# Recognition of a MerR family regulator by a helical minibinder

The target is a MerR family transcriptional regulator from Cyanophyceae, possibly a single domain of the full protein.

Target sequence: MPKLLQIGELAKQAGLSIRTLRYYDEIGLLMPSHRTEAEYRLYSEADIARLQQILSLPQLGFALKEIRQCLENPDFSLGNVINLHLARLQEQMAV

Starting binder, 88 residues: DILEEIADIYIERVEGIMARFPNKKLAKRAAKKIKRKIKKILKKYKKKGKTDPLDFAKDVLIMILKELKKFMLAIFRGDIEDFFNDDQ

Backbone model:
């Protein structure tokens, strides 16, 4: 049985407010994979991996477009996203 | 040394990312592990005479994102000691 976290548990572990996670759900950035019968949000391992990317990629210098490509294409390899990021940085340095 | 400057930038960024986590002892240990791996990659580059800053940044970014994913999932699963026992 896969382990699922409610929004409060995820917020606590990730160091986020519940309001931030609700906002991510409202704008479609991170939608919980499941809900309880009472409509409580339940987050899977895949949701948590996606949250890690949302939180880390901006601090590592990735542009929003690069982050979106990573998040929207789960089969898109991490190396491909990094190559696009580095190609963009190299192009900016050449100008 | 440009590779050393790049390494310092990513170390600072990792420390910033890890500062978010409420378990400060685990976060500090995880940041230290990732810093050690950055320095190991730098040492390999210096030993082999490799100087390409984009190749170095790529190797470092791949490792950082892989380790951050492992850390987050280990916290979720309760398997945090497996994260720290993997030095490879």
């Amino acid at each position: 049985m896969p382990k699922l976290l409610q929004i409060g548990e995820l917020a606590k572990q990730a160091g986020l407010s519940i309001r931030t996670l609700r906002y991510y759900d409202e704008i479609g950035l991170l939608m919980p994979s499941h809900r309880t019968e009472a409509e409580y949000r339940l987050y899977s391992e895949a949701d948590i991996a996606r949250l890690q990317q949302i939180l880390s990629l901006p601090q590592l210098g990735f542009a929003l477009k690069e982050i979106r490509q990573c998040l929207e294409n789960p089969d898109f390899s991490l190396g491909n996203v990094i190559n696009l990021h580095l190609a963009r940085l190299q192009e900016q340095m050449a100008v | 040394d440009i590779l050393e400057e790049i390494a310092d930038i990513y170390i600072e960024r990792v420390e910033g990312i890890m500062a978010r986590f409420p378990n400060k002892k685990l976060a500090k240990r995880a940041a230290k592990k990732i810093k050690r791996k950055i320095k190991k990659i730098l040492k390999k580059y210096k030993k082999k005479g490799k100087t390409d800053p984009l190749d170095f940044a790529k190797d470092v970014l791949i490792m950082i994102l892989k380790e951050l994913k492992k850390f987050m999932l280990a916290i979720f699963r309760g398997d945090i000691e497996d994260f720290f026992n993997d030095d490879q």

The starting design lays its third helix along the target. At one end, binder Leu61, Ile64 and Leu65 meet a hydrophobic patch formed by target Leu57, Leu60, Phe62, Leu78 and Ile82. At the other, binder Phe76 rests against target Leu5 and Ile48, and binder Arg77 forms a salt bridge with target Glu45. The first helix adds Arg13 and Ile17 near target Gln59 and Leu60.

All structures and binding effects here are computed, and none has been tested by experiment. Each trial mutates the baseline, the best design so far. Residues belong to the binder unless labelled as the target's.

## Trial 1

Tyr10→Leu, Arg13→Lys, Arg20→Lys and Leu73→Tyr are made together. Tyr10 grazes target Leu60, Arg13 hydrogen-bonds to that residue's backbone, Arg20 lies against target Ala14, Gly15 and Leu55, and Leu73 meets target Glu45.

After these mutations, the binder is predicted to show a large loss in affinity, and the baseline stands. The variant cannot be placed reliably. Lysine keeps arginine's charge but not its reach or hydrogen-bonding geometry, which may matter at position 13, although any of the mutations could be responsible.

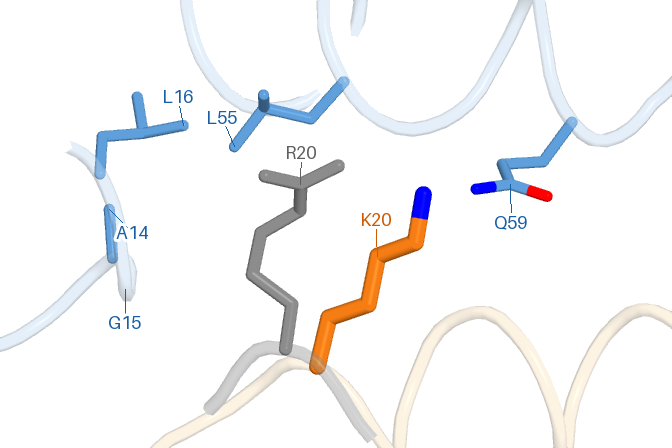
Arg20→Lys near target Ala14, Gly15, Leu55 and Gln59, with the old side chain gray, the new one orange and target residues blue. In every panel, a dashed line is a polar contact in that particular model; the text follows the consensus of the predictions, so the two can differ.

## Trial 2

Ala57→Leu enlarges a third-helix residue that only brushes target Leu86.

When it is introduced, predicted binding is improved, and the variant becomes the baseline. Leu57 sits firmly against target Leu86, probably burying hydrophobic surface that a methyl group leaves open. Elsewhere, Tyr10 settles against target Leu60 and hydrogen-bonds to its backbone, while Lys58 loses contact with target Ile82.

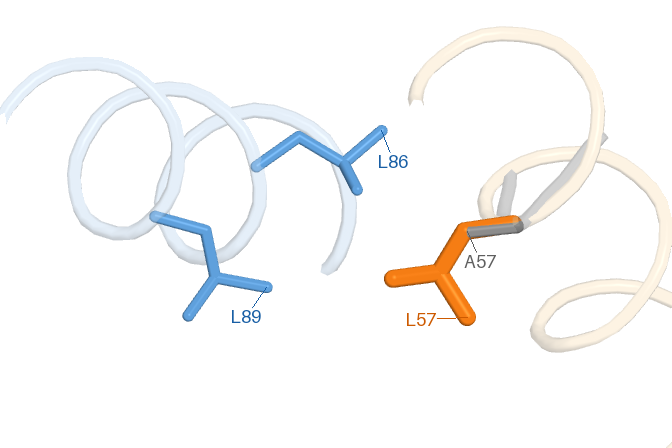
Ala57→Leu beside target Leu86 and Leu89.

## Trial 3

Arg13→Tyr, Leu65→Lys and Phe76→Asn span the interface. Arg13 bonds to the backbone of target Leu60, Leu65 nestles among target Leu57, Leu60, Leu78 and Ile82, and Phe76 covers target Leu5, Leu10, Gln13 and Ile48.

Relative to the baseline, these mutations make the modelled interaction much weaker, and they are dropped. No dependable binding mode emerges. A charge in one hydrophobic patch and a small amide in another would both be expected to be costly.

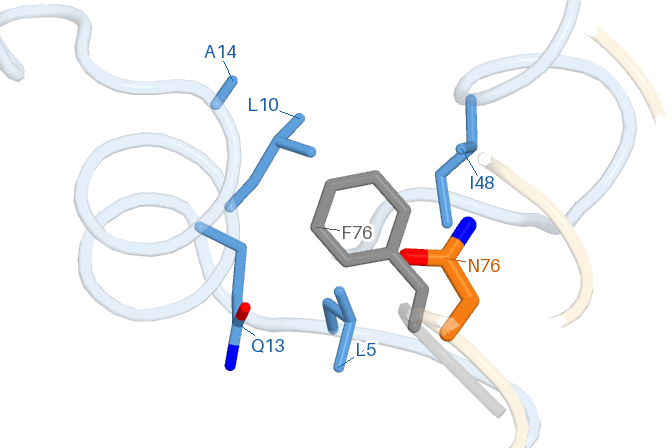
Phe76→Asn, overlaid on the baseline pose, with target Leu5, Leu10, Gln13 and Ile48.

## Trial 4

This trial combines Arg20→Gln, Lys32→Asn, Ile62→Glu and Lys69→Leu. Arg20 touches target Leu55, Ile62 target Ile82 and Lys69 target Ala49; Lys32, on the second helix, has no lasting target contact.

On this prediction, the mutations would make binding essentially no different, so the baseline is retained. Glu62 and Leu69 keep their predecessors' partners, Gln20 skims the surface, and Asn32 stays clear. Tolerance of such different chemistry suggests peripheral positions, though opposing effects could cancel.

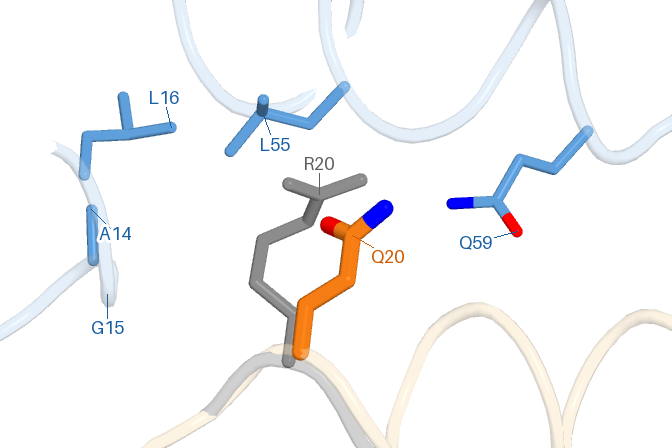
Arg20→Gln near target Ala14, Gly15, Leu55 and Gln59.

## Trial 5

Lys58→Val, Ile62→Trp and Leu68→Tyr all fall on the third helix. Lys58 hydrogen-bonds to target Asn83 and leans on target Leu86, Ile62 meets target Ile82, and Leu68 meets target Gln52.

Assessed against the target, this variant shows a large predicted loss in affinity and is set aside. Its placement is uncertain. Valine cannot supply lysine's hydrogen bond, and the aromatic rings may crowd the helix away from the target.

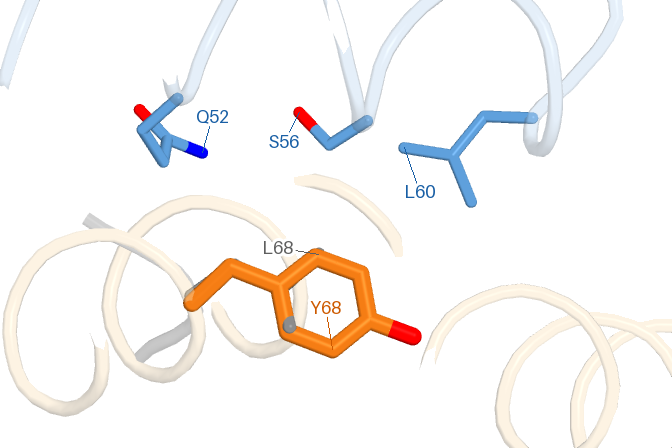
Leu68→Tyr beside target Gln52, Ser56 and Leu60.

## Trial 6

The mutations are Ile17→Phe, Phe21→Trp and Leu65→Val. Ile17 contacts target Ser56, Gln59 and Leu60, the loop residue Phe21 grazes target Gln13, and Leu65 occupies the hydrophobic patch.

After these changes, the binder is expected to lose affinity, and the baseline remains. Trp21 gains contact with target Gln13 and Ala14, but Phe17 trades target Leu60 for Leu55, and Val65 reaches only target Leu78. The added contact at the edge apparently fails to repay poorer filling of the patch.

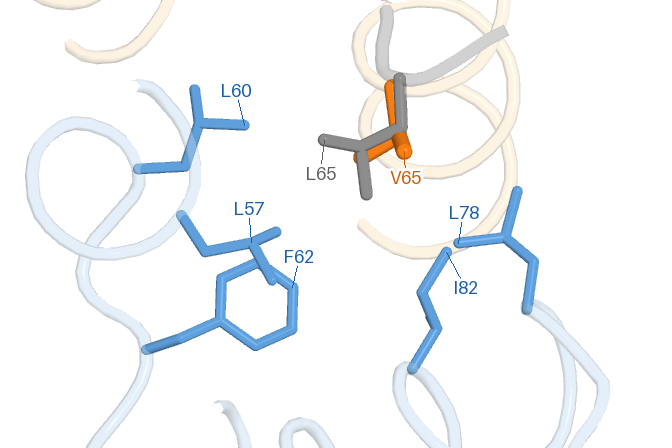
Leu65→Val among target Leu57, Leu60, Leu78 and Ile82.

## Trial 7

Leu57→Glu, Leu65→Glu and Leu68→Met replace leucines that meet target Leu86, the patch around target Leu78, and target Gln52, respectively.

When they are introduced, predicted binding is greatly weakened, and none is kept. The model finds no convincing arrangement. Carboxylates pressed against hydrocarbon give up water without gaining polar partners, a plausible cause, although the methionine's share is unknown.

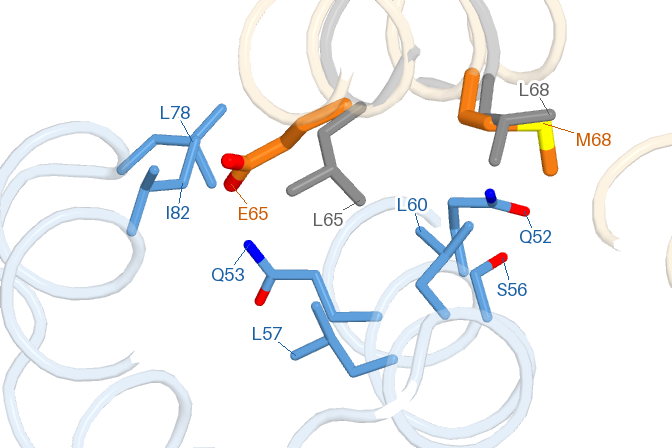
Leu65→Glu and Leu68→Met, overlaid on the baseline pose, with target Gln52, Leu57, Leu60, Leu78 and Ile82.

## Trial 8

Ile17→Thr and Leu61→Met accompany the reversion Leu57→Ala. Ile17 contacts target Ser56, Gln59 and Leu60, Leu61 contacts target Phe62 and Ile82, and Leu57 covers target Leu86.

Relative to the baseline, the computed interaction is much weaker, and the set is discarded. Met61 extends to target His85 and Leu86, but Thr17 and Ala57 retain only glancing contacts. Tyr10 also loses its hydrogen bond, and Leu65 parts from target Ile82. Shrinking the hydrophobic side chains probably loosens both helices' fit.

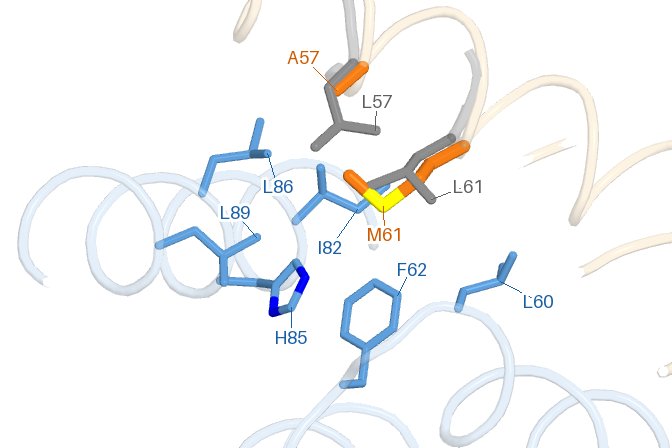
Leu61→Met and Leu57→Ala near target Phe62, Ile82, His85 and Leu86.

## Trial 9

Pro22→Glu, Lys58→Ile, Leu68→Val and Leu73→Met are combined. Pro22 touches target Gln13, Lys58 target Asn83 and Leu86, Leu68 target Gln52, and Leu73 target Glu45 and Ile48.

On this prediction, they would make binding far weaker, so the baseline holds. There is no trustworthy complex to inspect. The β-branched isoleucine and valine suit a helix less well than the residues they replace, and removing proline may loosen the loop.

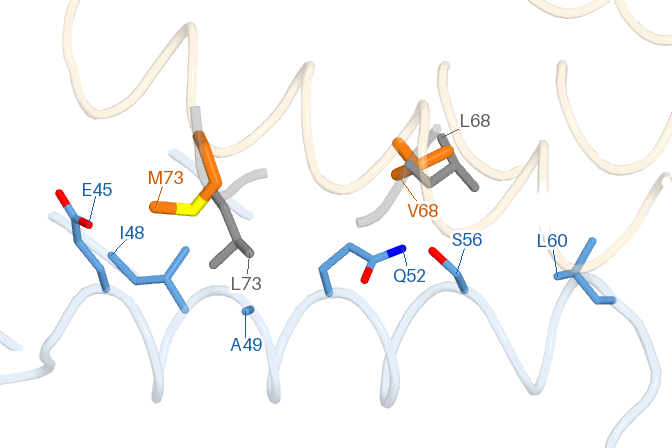
Leu73→Met and Leu68→Val near target Glu45, Ile48, Gln52 and Ser56.

## Trial 10

Arg77→Tyr replaces the residue that forms a salt bridge with target Glu45.

Modelled against the target, the variant shows essentially no change in affinity and is not adopted. Tyr77 lies against target Lys3, Glu45 and Ile48 and hydrogen-bonds to the backbone of target Lys3, while Phe21 gains contact with target Ala14. These interactions seem to offset the salt bridge, which is therefore replaceable in the model.

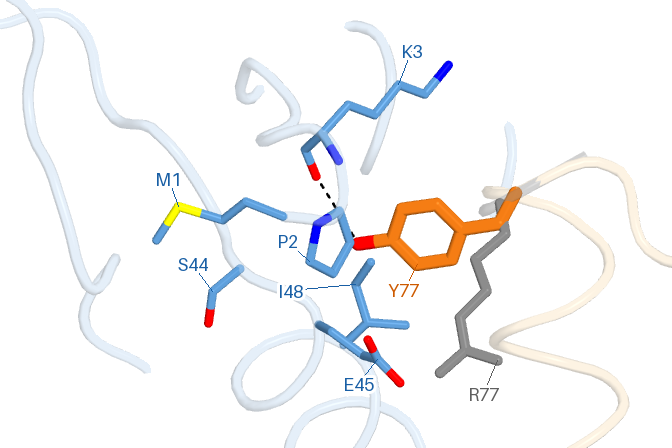
Arg77→Tyr beside target Lys3, Glu45 and Ile48.

## Trial 11

The mutations are Tyr10→Gln, Arg20→Tyr, Phe76→Asp and Arg77→Lys. Tyr10 bonds to the backbone of target Leu60, Arg20 touches target Leu55, Phe76 covers the surface around target Leu5 and Ile48, and Arg77 pairs with target Glu45.

After these mutations, predicted affinity falls sharply, and the baseline is unchanged. The binder has no well-defined position. Asp76 is a likely contributor, since it removes an aromatic ring and brings negative charge near target Glu45, but it is not tested alone.

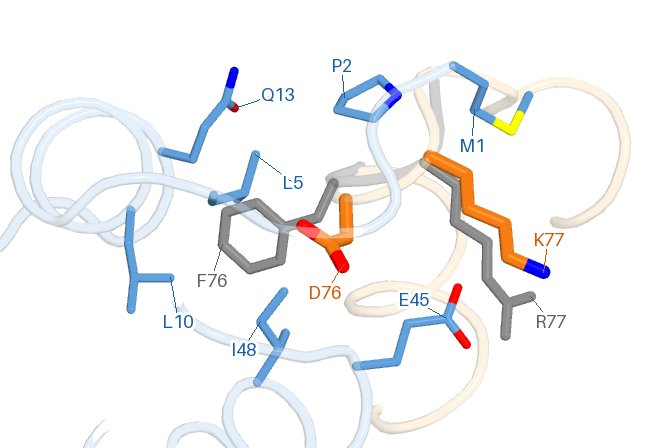
Phe76→Asp and Arg77→Lys, overlaid on the baseline pose, with target Leu5, Leu10, Glu45 and Ile48.

## Trial 12

Gly16→Lys, Lys69→Leu and Met72→Arg are made together. Gly16 brushes target Gln59, Lys69 meets target Ala49, and Met72 lies against target Ile48, Leu51 and Gln52.

When they are introduced, computed binding is improved, and all pass into the new baseline. Arg72 contacts target Ala14, Ile48 and Gln52 and hydrogen-bonds to the glutamine. Leu69 and Lys16 keep their predecessors' contacts, Pro22 gains target Gly15, and Arg20 loses its hold on target Leu55.

Arginine's hydrocarbon stem and polar tip suit this mixed surface, but the credit cannot be assigned to it alone. Replacing glycine may also steady the first helix, and leucine is a natural neighbour for target Ala49.

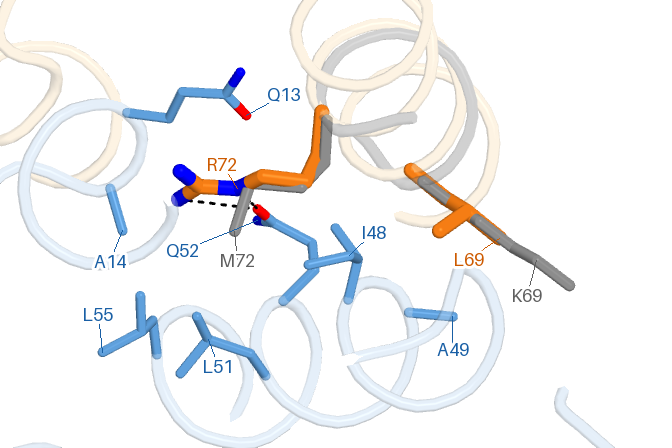
Met72→Arg and Lys69→Leu near target Ala14, Ile48, Ala49 and Gln52.

## Trial 13

Arg13→Asn and Ile17→Asn alter residues that contact target Gln59 and Leu60, while Lys58→Ile alters the hydrogen-bond partner of target Asn83.

Relative to the baseline, the predicted interaction is far weaker, and the mutations are left behind. No reliable complex forms in the model. Asparagine is probably too short to replace Arg13 and too polar to replace Ile17, and the bond from Lys58 is also forfeited.

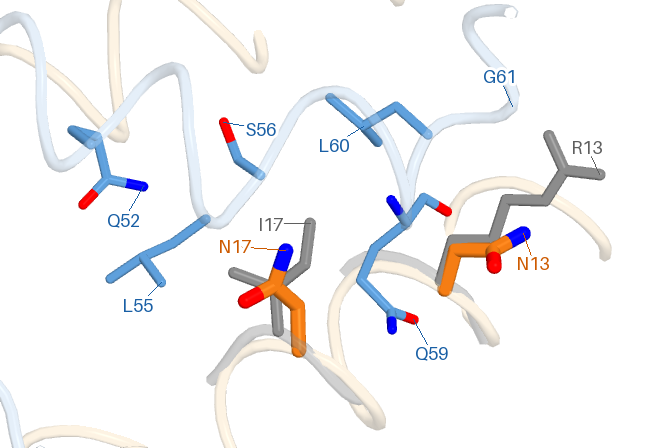
Ile17→Asn and Arg13→Asn, overlaid on the baseline pose, with target Ser56, Gln59 and Leu60.

## Trial 14

Ile62→Glu is now tried alone, at a position that only skims target Ile82 in this baseline.

On this prediction, it would make binding about the same, and it is not retained. Glu62 rests against target Ile82, presumably through its methylene groups, with the carboxylate free to remain in water.

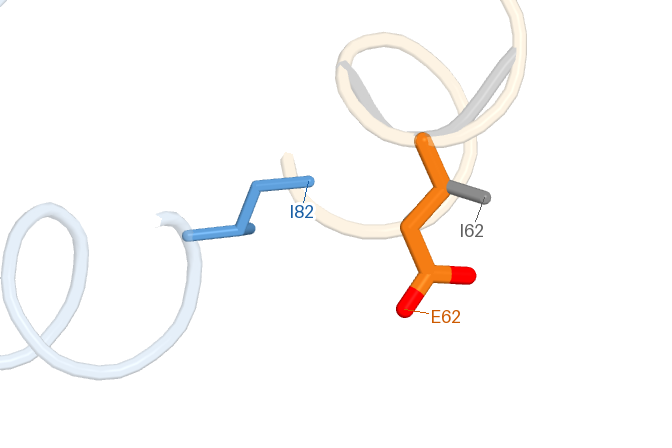
Ile62→Glu beside target Ile82.

## Trial 15

Arg20→Gln is likewise isolated. Arg20 now makes only light contact with target Ala14, Gly15 and Gln59.

Assessed against the target, the variant shows no appreciable change in predicted affinity, and the baseline stays. Gln20 grazes the same residues and target Leu55, while Arg72 loses contact with target Ala14. The positive charge at position 20 appears dispensable.

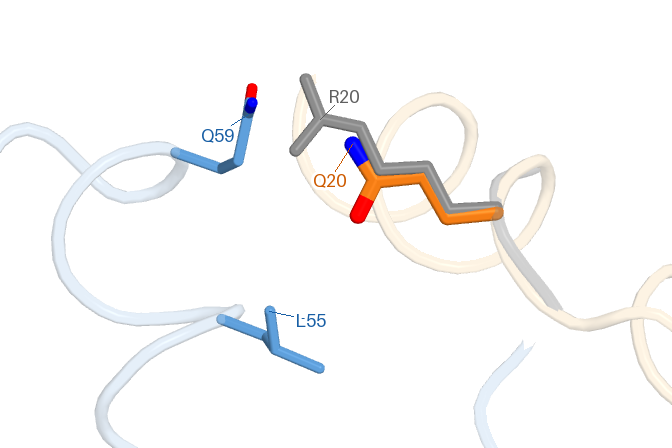
Arg20→Gln near target Leu55 and Gln59.

## Trial 16

Ile62→Glu is combined with Asp1→Ser, Ile2→Lys and Gln88→Asn. Ile62 brushes target Ile82, and the others, at the chain ends, make no lasting target contact.

After these mutations, the binder is predicted to gain affinity, and all are carried forward. Glu62 again rests against target Ile82, while the terminal residues remain clear of the target. Since Ile62→Glu alone is neutral, the contacts do not explain the gain.

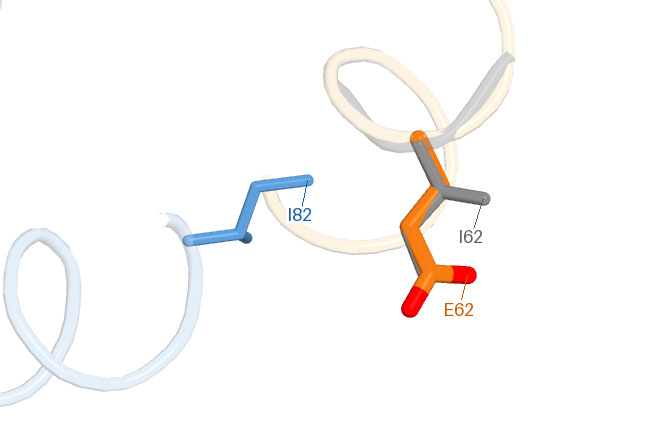
Ile62→Glu next to target Ile82.

## The best design and what the target favors

The design from trial 16 is the best overall, with a confidently modelled interface and much stronger predicted binding than the start. It carries Asp1→Ser, Ile2→Lys, Gly16→Lys, Ala57→Leu, Ile62→Glu, Lys69→Leu, Met72→Arg and Gln88→Asn.

Final sequence: SKLEEIADIYIERVEKIMARFPNKKLAKRAAKKIKRKIKKILKKYKKKGKTDPLDFLKDVLEMILKELLKFRLAIFRGDIEDFFNDDN

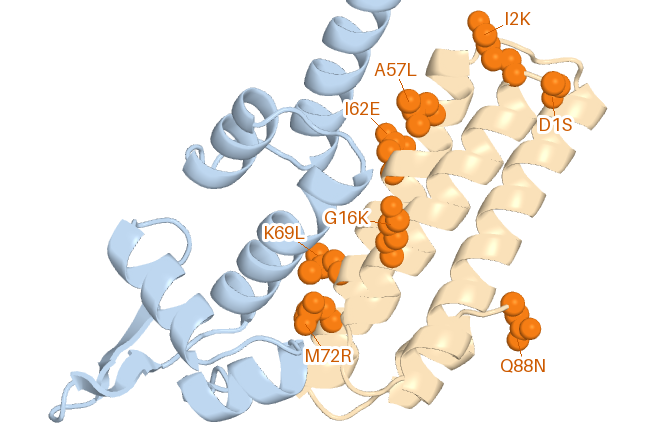
The final complex, with the target pale blue, the binder pale orange and side chains that differ from the start as orange spheres.

The predictions favor a helix that presents leucine-sized side chains at positions 57, 61 and 65 to the target's hydrophobic surface, from Leu60 and Phe62 to Leu78, Ile82 and Leu86. Leu57 has the most direct support, because it is tested alone. Further along, they favor Leu68 against target Gln52, a long, polar-tipped Arg72 bonding to that glutamine, and an aromatic Phe76 over target Leu5 and Ile48. On the first helix, Tyr10, Arg13 and Ile17 enclose target Leu60, with Arg13 bonding to its backbone.

The margins are more permissive: position 20 accepts arginine or glutamine, 62 isoleucine or glutamate, and 77 arginine or tyrosine. The predictions disfavor charged or small polar residues at 65 and 76, shorter side chains at 17, 57 and 65, and replacement of Arg13, Lys58 or Leu68. These cautions come largely from combined mutations, so they mark sensitive regions more surely than they establish the cost of any single change.